# Nanobody recognition of a HicA family toxin

Target, a HicA family addiction module toxin from Acidithiobacillus: MNKREKLLAKAQMGAELSYSEFQTLLTQQGWRYSGHEGSHAKWVSPAGTRLMIQDSKGKAKRYQVRLFLKSLDKEVL

Starting nanobody: QVQLQESGGGLVQAGGSLRLSCAASGSGTVFVKYGWYRQAPGKEREFVATIGILGTTNYADSVKGRFTISRDNAKNTVYLQMNSLKPEDTAVYYCAVAVRAYVRGPDDYDYWGQGTQVTVSS

Co-folded model of the target and the binder:
């Protein structure tokens, strides 16, 4: 299983991701970093959807990972 | 290398039901999106249904309420339950998979199956 497949499987199963793993996952799905507002980094999808994420003691917030996964489903044609 | 194999096609009377399956093999990959498409002779390949990584579904208007897509991630398999079949549903049915969410049409899918024939008689 390559790195992309590993991170997607991890996120889908609800396993905890590190903050850097979440950033990698976003990049792999074509999202781009678009700046900061305080502790939150703004990321934008290829379709223009925005998501704010934050580093929580080196970990990704579980609900933000779930919002990201929901965004992937919403952008299905 | 991922290989997709459809099964469950055949001949059925109008009003009948069929269940198509599509198993993915070769990598154990988790796909972001599964899709079903169909193509009748002399026509362009058309969208039937999709299902996303969290189970969100979309259907073509022509099949909505009659067809149900589902996925089994443990088996890397997608299904299409087809009820209340009509002669207009006659086509070769193809499954497809994508590793990225932003599929705008058939050209954006990463892997395609060989197709299974569905024939609905009057």
């Amino acid at each position: 299983m390559n790195k992309r497949e590993k991170l997607l499987a991890k996120a889908q199963m609800g396993a905890e991701l590190s903050y850097s793993e979440f950033q990698t996952l976003l990049t792999q799905q074509g999202w781009r970093y678009s700046g900061h507002e305080g502790s939150h980094a703004k990321w934008v999808s290829p379709a223009g959807t925005r998501l704010m994420i934050q580093d929580s003691k080196g970990k990704a917030k579980r609900y933000q990972v779930r919002l990201f996964l929901k965004s992937l489903d919403k952008e299905v044609l | 290398q991922v290989q997709l194999q459809e099964s469950g096609g055949g001949l059925v009377q109008a009003g009948g039901s069929l269940r198509l399956s599509c198993a993915a093999s070769g990598s154990g990959t988790v796909f972001v999106k599964y899709g079903w498409y169909r193509q009748a002779p002399g026509k362009e390949r058309e969208f039937v249904a999709t299902i996303g990584i969290l189970g969100t579904t979309n259907y073509a208007d022509s099949v909505k309420g009659r067809f149900t897509i589902s996925r089994d991630n443990a088996k890397n398999t997608v299904y299409l339950q087809m009820n209340s079949l009509k002669p207009e549903d006659t086509a070769v049915y193809y499954c497809a998979v994508a590793v990225r969410a932003y599929v705008r049409g058939p050209d954006d899918y990463d892997y395609w199956g060989q197709g299974t024939q569905v024939t609905v008689s009057s």

The site lay mainly on helical parts of the target. The nanobody's CDR1 met target E5, L8 and A9, while CDR2 met Q12, L69, K70 and D73. CDR3 reached from target R4 and Q29 to L72 and the loop residues W31, P46, E75 and L77.

All structures and outcomes here were computed, not measured, and real binding may differ. Numbering is sequential along each chain. Every mutation was in the nanobody, and each trial was built on and compared with the template, the best design up to that point.

## I53Y/L54D

I53Y/L54D was predicted to destabilize the complex severely. No reliable pose emerged. In the template, I53 had rested against target Q12, and L54 against target L69, K70 and D73. An aspartate there may have been repelled by D73.

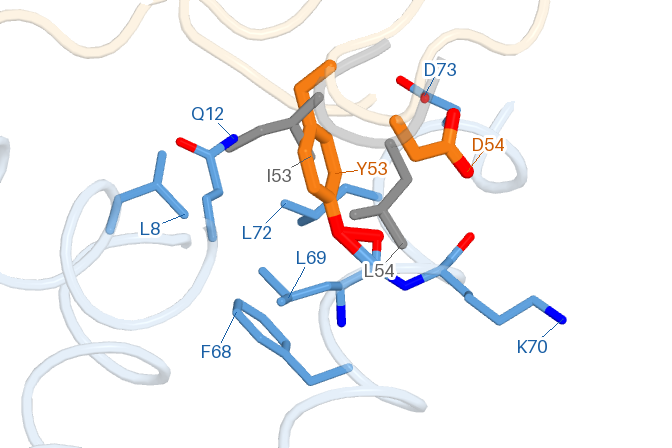
I53Y/L54D near target Q12, L69 and D73, with old side chains gray, new ones orange and target residues blue. The close-ups each come from a single predicted structure, whose polar contacts are dashed; the description keeps to bonds found in a majority of the models.

## G28I/L54P/Y102F

Binding was predicted to weaken greatly with G28I/L54P/Y102F. The pose was uncertain, but proline lacks the backbone NH with which L54 probably bonded to target D73. Phenylalanine likewise lacks the hydroxyl available to Y102 for its hydrogen bonds to target W31 and E75.

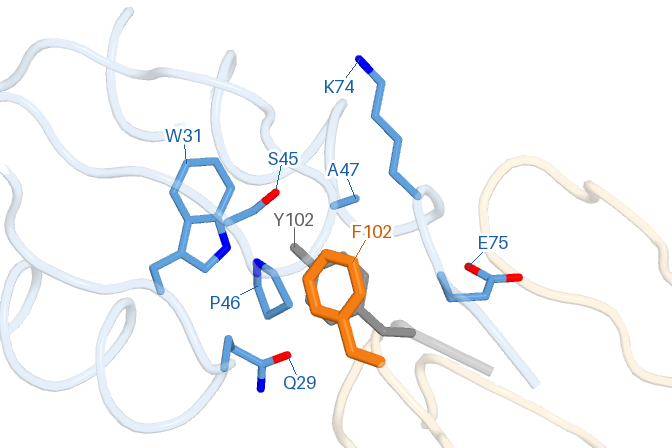
Y102F near target W31, P46 and E75.

## V32I/Y34S

V32I/Y34S was predicted to leave binding essentially unchanged, and was not kept. I32 touched target L8 and L72 just as valine had, and neither residue at nanobody position 34 made a lasting contact.

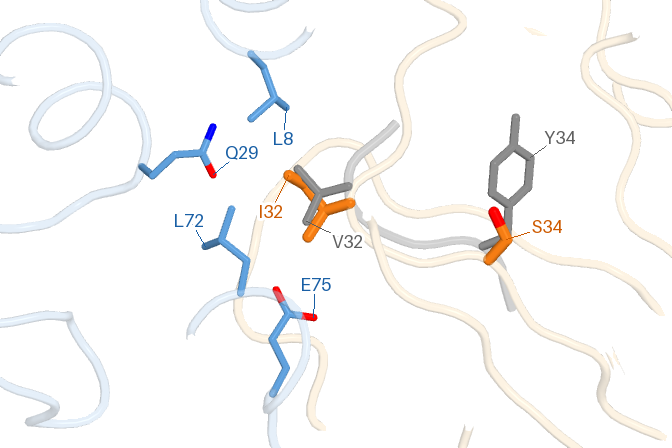
V32I/Y34S with target L8, Q29, L72 and E75.

## T56S/V99Y

T56S/V99Y was predicted to strengthen binding and became the template. S56 preserved threonine's hydrogen bonds to target D73. Y99 retained valine's contacts with target R4 and Q29, and also lay against target E5 and hydrogen-bonded to it. That longer reach plausibly explained the gain, although neither mutation was tested alone.

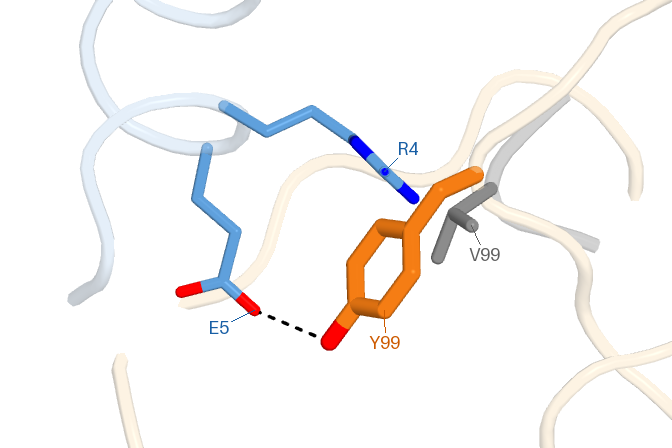
V99Y beside target R4 and E5.

## Y99R/R104W

Y99R/R104W was predicted to impair binding. R99 kept the backbone bond to target Q29 but lost tyrosine's contacts with target R4 and E5, perhaps because two arginines made poor neighbors. W104 gained a contact with target L77, which apparently did not compensate.

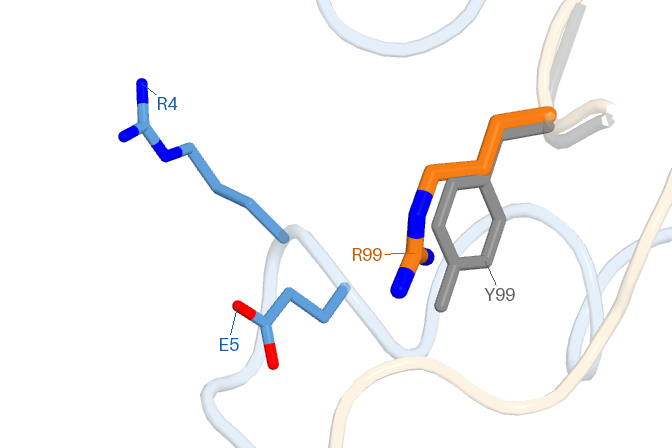
Y99R beside target R4 and E5.

## R100S/Y102V

The complex was predicted to be destabilized by R100S/Y102V. Nanobody position 100 only grazed target Q29 before and after. V102 touched target P46 and L77 but gave up tyrosine's hydrogen bond to W31 and its contacts with S45, L72 and E75, suggesting that valine was too small for this surface.

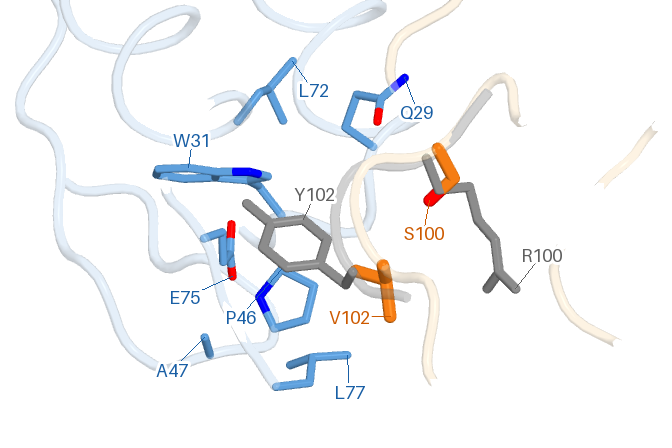
R100S/Y102V near target Q29, W31, P46 and E75.

## S27A/I53L

S27A/I53L was predicted to weaken binding. Nanobody position 27 remained peripheral. L53 still touched target Q12 but lost the backbone bond to it, along with the packing against target D73. Leucine branches farther from the backbone than isoleucine, which may have seated the loop differently.

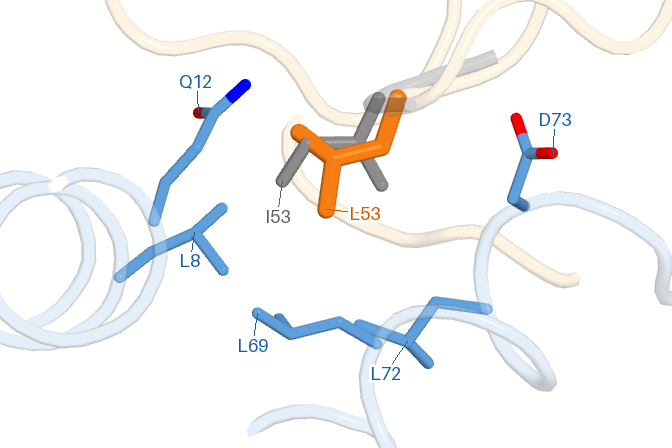
I53L near target Q12, L72 and D73.

## T29I/V32F/Y99G

A large impairment of binding was predicted for T29I/V32F/Y99G. I29 only brushed target E5, and G99 lost tyrosine's hold on target R4, E5 and Q29. F32 extended to target Q12 while nanobody I53 lost its backbone bond there, so the ring may have crowded CDR2.

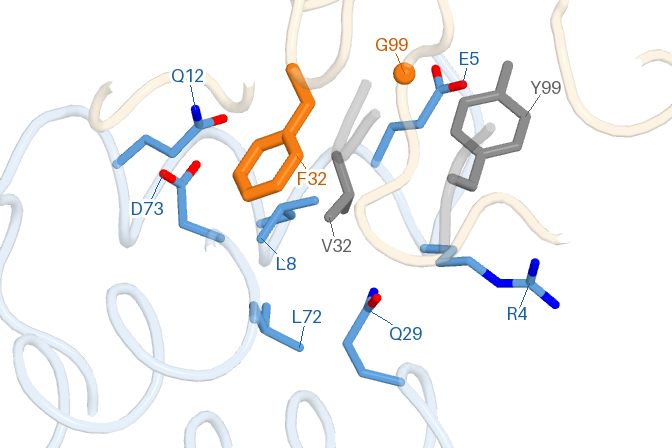
V32F/Y99G near target R4, E5, L8 and Q12.

## L54K/Y99E/Y102F

L54K/Y99E/Y102F was predicted to destabilize the complex greatly. Without a dependable pose, the cause could only be inferred. The mutations put lysine where leucine had met target K70, put glutamate where tyrosine had met target E5, and removed the hydroxyl of nanobody Y102.

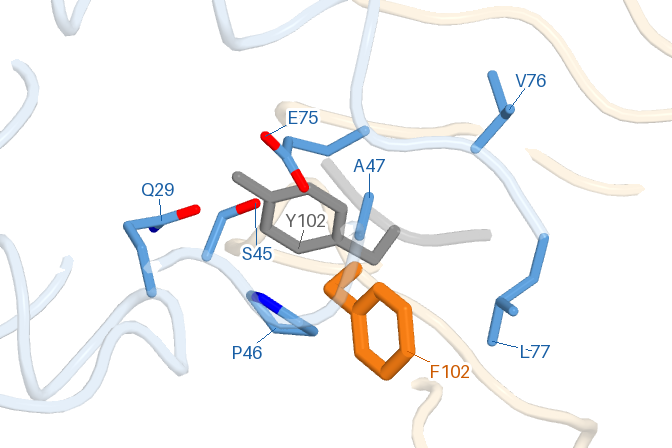
Y102F near target S45, P46 and E75.

## G52A/Y99N

With G52A/Y99N, binding was predicted to weaken. A52 made closer contact with target D73 than glycine had. N99 kept only the backbone bond to target Q29, probably being too short to replace the ring against target R4 and E5.

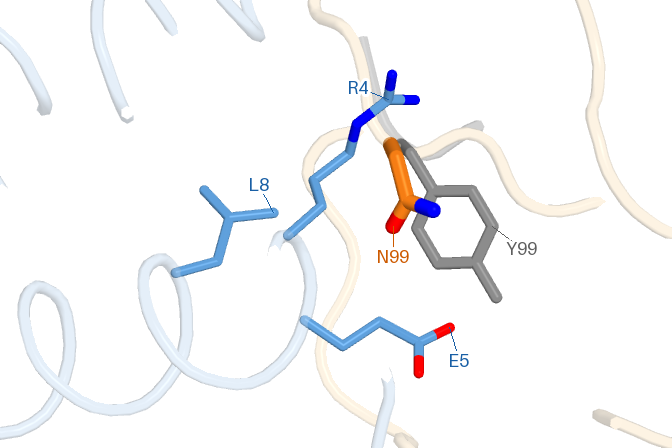
Y99N near target R4, E5 and L8.

## S56G/R104G

S56G/R104G was predicted to impair binding. G56 retained the backbone bond to target D73 but lost serine's side-chain bond and packing there. Since R104 had no persistent contact in the template, the missing hydroxyl was the likelier cause.

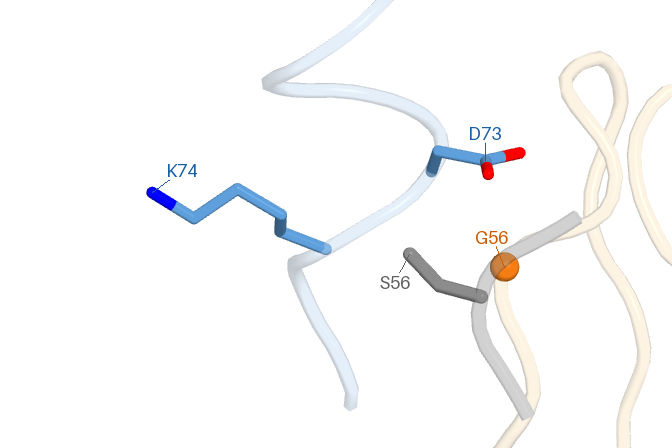
S56G beside target D73 and K74.

## N58D/A101L

N58D/A101L was predicted to weaken binding sharply. The nanobody found no well-defined pose. N58 had hardly reached target V76, whereas A101 had sat against target L72 with its backbone bonded to target Q29, where leucine may have been too bulky.

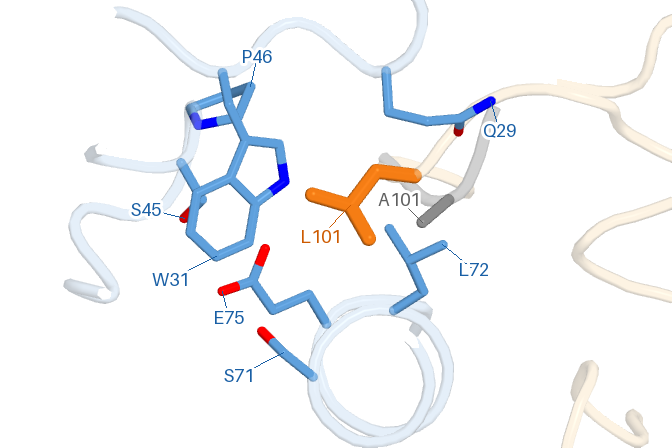
A101L among target Q29, W31, L72 and E75.

## Y99F/A101P/Y102H

Y99F/A101P/Y102H was predicted to destabilize the complex. Each position lost a hydrogen bond: F99 to target E5, P101 to target Q29 and H102 to target W31. The phenylalanine and proline preserved their predecessors' packing, while histidine covered less of the target than tyrosine had. The individual costs could not be separated.

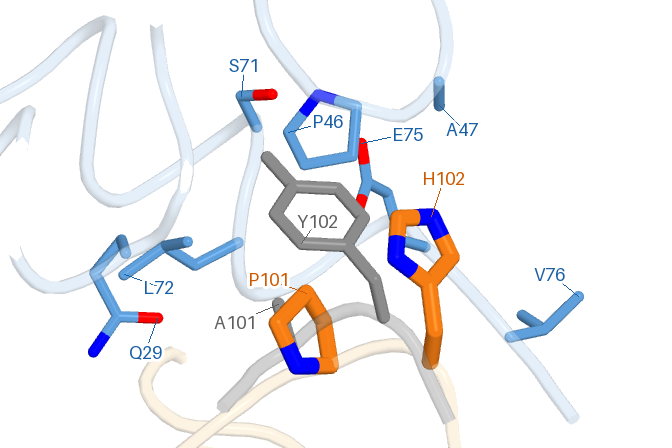
A101P/Y102H near target Q29, P46, L72 and E75.

## I53N/L54N/R104L

Binding was predicted to be severely impaired by I53N/L54N/R104L. No trustworthy pose was obtained. R104 had been largely free of the target, so the damage more likely came from placing polar amides where I53 and L54 had packed against target Q12, L69, K70 and D73.

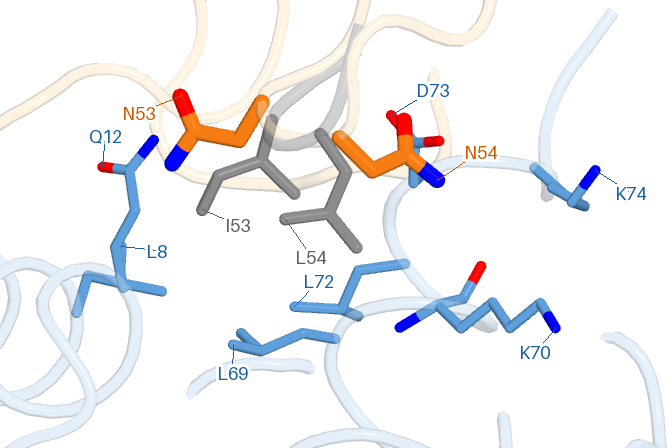
I53N/L54N near target Q12, L69 and D73, with the variant overlaid on the template's pose.

## G28D/Y34S/V103L

G28D/Y34S/V103L was predicted to stabilize the complex and was carried forward. Where glycine had scarcely met the target, D28 hydrogen-bonded to target N2 and lay against target E5, despite their like charges. L103 turned valine's glancing contact with target L77 into packing. S34 stayed clear of the target, so either new contact, or both, may have helped.

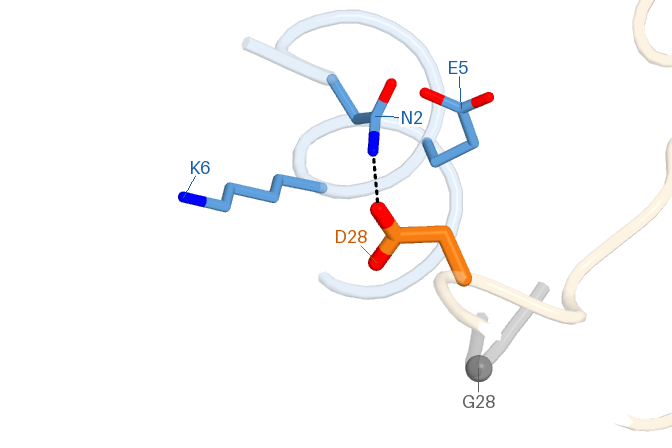
G28D near target N2, E5 and K6.

## I53V/A98S

I53V/A98S was predicted to improve binding and gave the next template. V53 kept isoleucine's contacts with target Q12 and D73 and added target L72, perhaps because a smaller side chain with the same branching could settle closer. S98, like alanine, made no lasting contact, though an indirect effect remained possible. Nanobody Y102 also gained contacts with target E75 and L77.

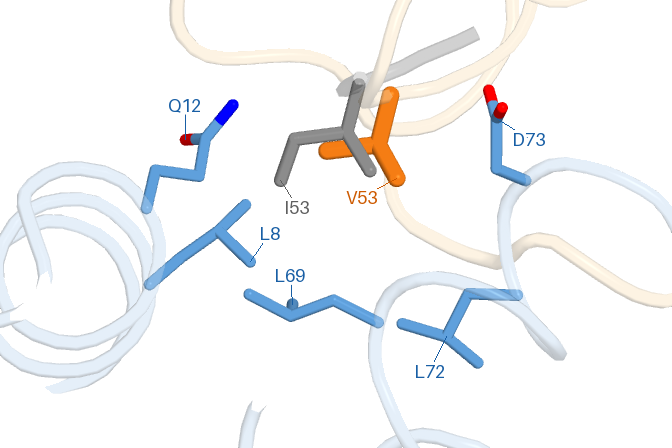
I53V among target Q12, L72 and D73.

## D28Y/S56T

For D28Y/S56T, the prediction was weakened binding. In the template, D28 had bonded to target N2 and by then also formed a salt bridge with target R4. Y28 lost both and merely skimmed target E5. T56 reproduced serine's contacts with target D73, pointing to the lost carboxylate as the likelier cause.

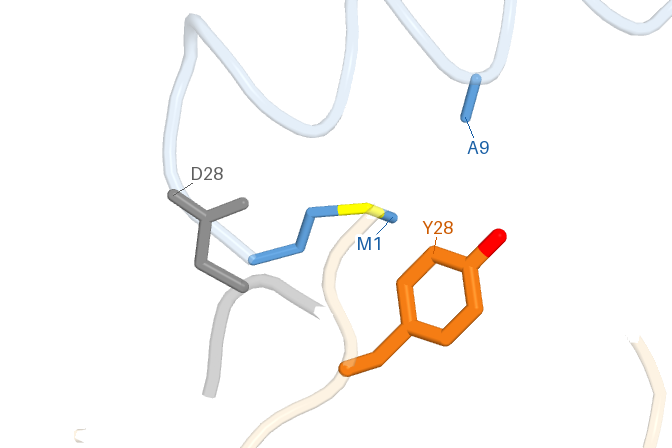
D28Y near target M1 and A9, with the template overlaid on the new pose.

## The final design

The best design overall carried G28D/Y34S/I53V/T56S/A98S/V99Y/V103L. It had a confidently modelled interface and was predicted to bind much more strongly than the starting nanobody.

Final sequence: QVQLQESGGGLVQAGGSLRLSCAASGSDTVFVKSGWYRQAPGKEREFVATIGVLGSTNYADSVKGRFTISRDNAKNTVYLQMNSLKPEDTAVYYCAVSYRAYLRGPDDYDYWGQGTQVTVSS

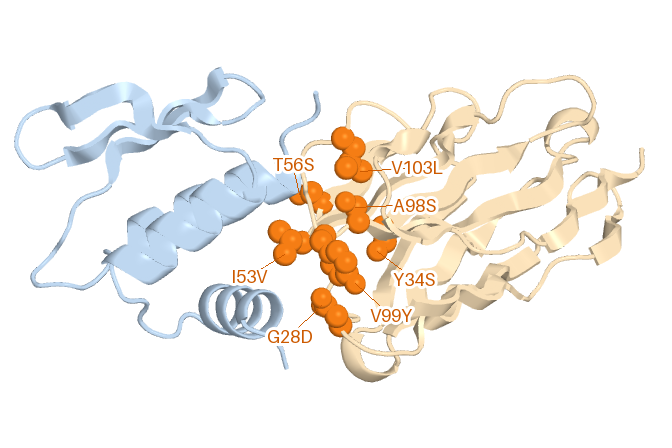
The final complex, with the target pale blue, the nanobody pale orange and side chains that differ from the start as orange spheres.

## What the target favored

Because mutations came in groups, each preference is an inference. In CDR2, the predictions favored a backbone from positions 53 to 56 that hydrogen-bonded to target D73, supported by a small hydroxyl side chain at 56. Nanobody position 53 suited a compact, β-branched hydrophobic residue, and 54 suited leucine against target L69 and K70.

In CDR3, they favored tyrosine at 99 against target R4, alanine at 101 beside target Q29 and L72, and tyrosine at 102, packed against target P46 and bonded to W31 and E75. In CDR1, they favored aspartate at 28 near target N2 and R4, with modest aliphatic side chains at 30 and 32 against target L8.

The changes to avoid were those that accompanied predicted losses: polar, charged or proline residues at nanobody position 54, bulky groups at 32 or 101, glycine at 56, and replacement of either tyrosine at 99 or 102.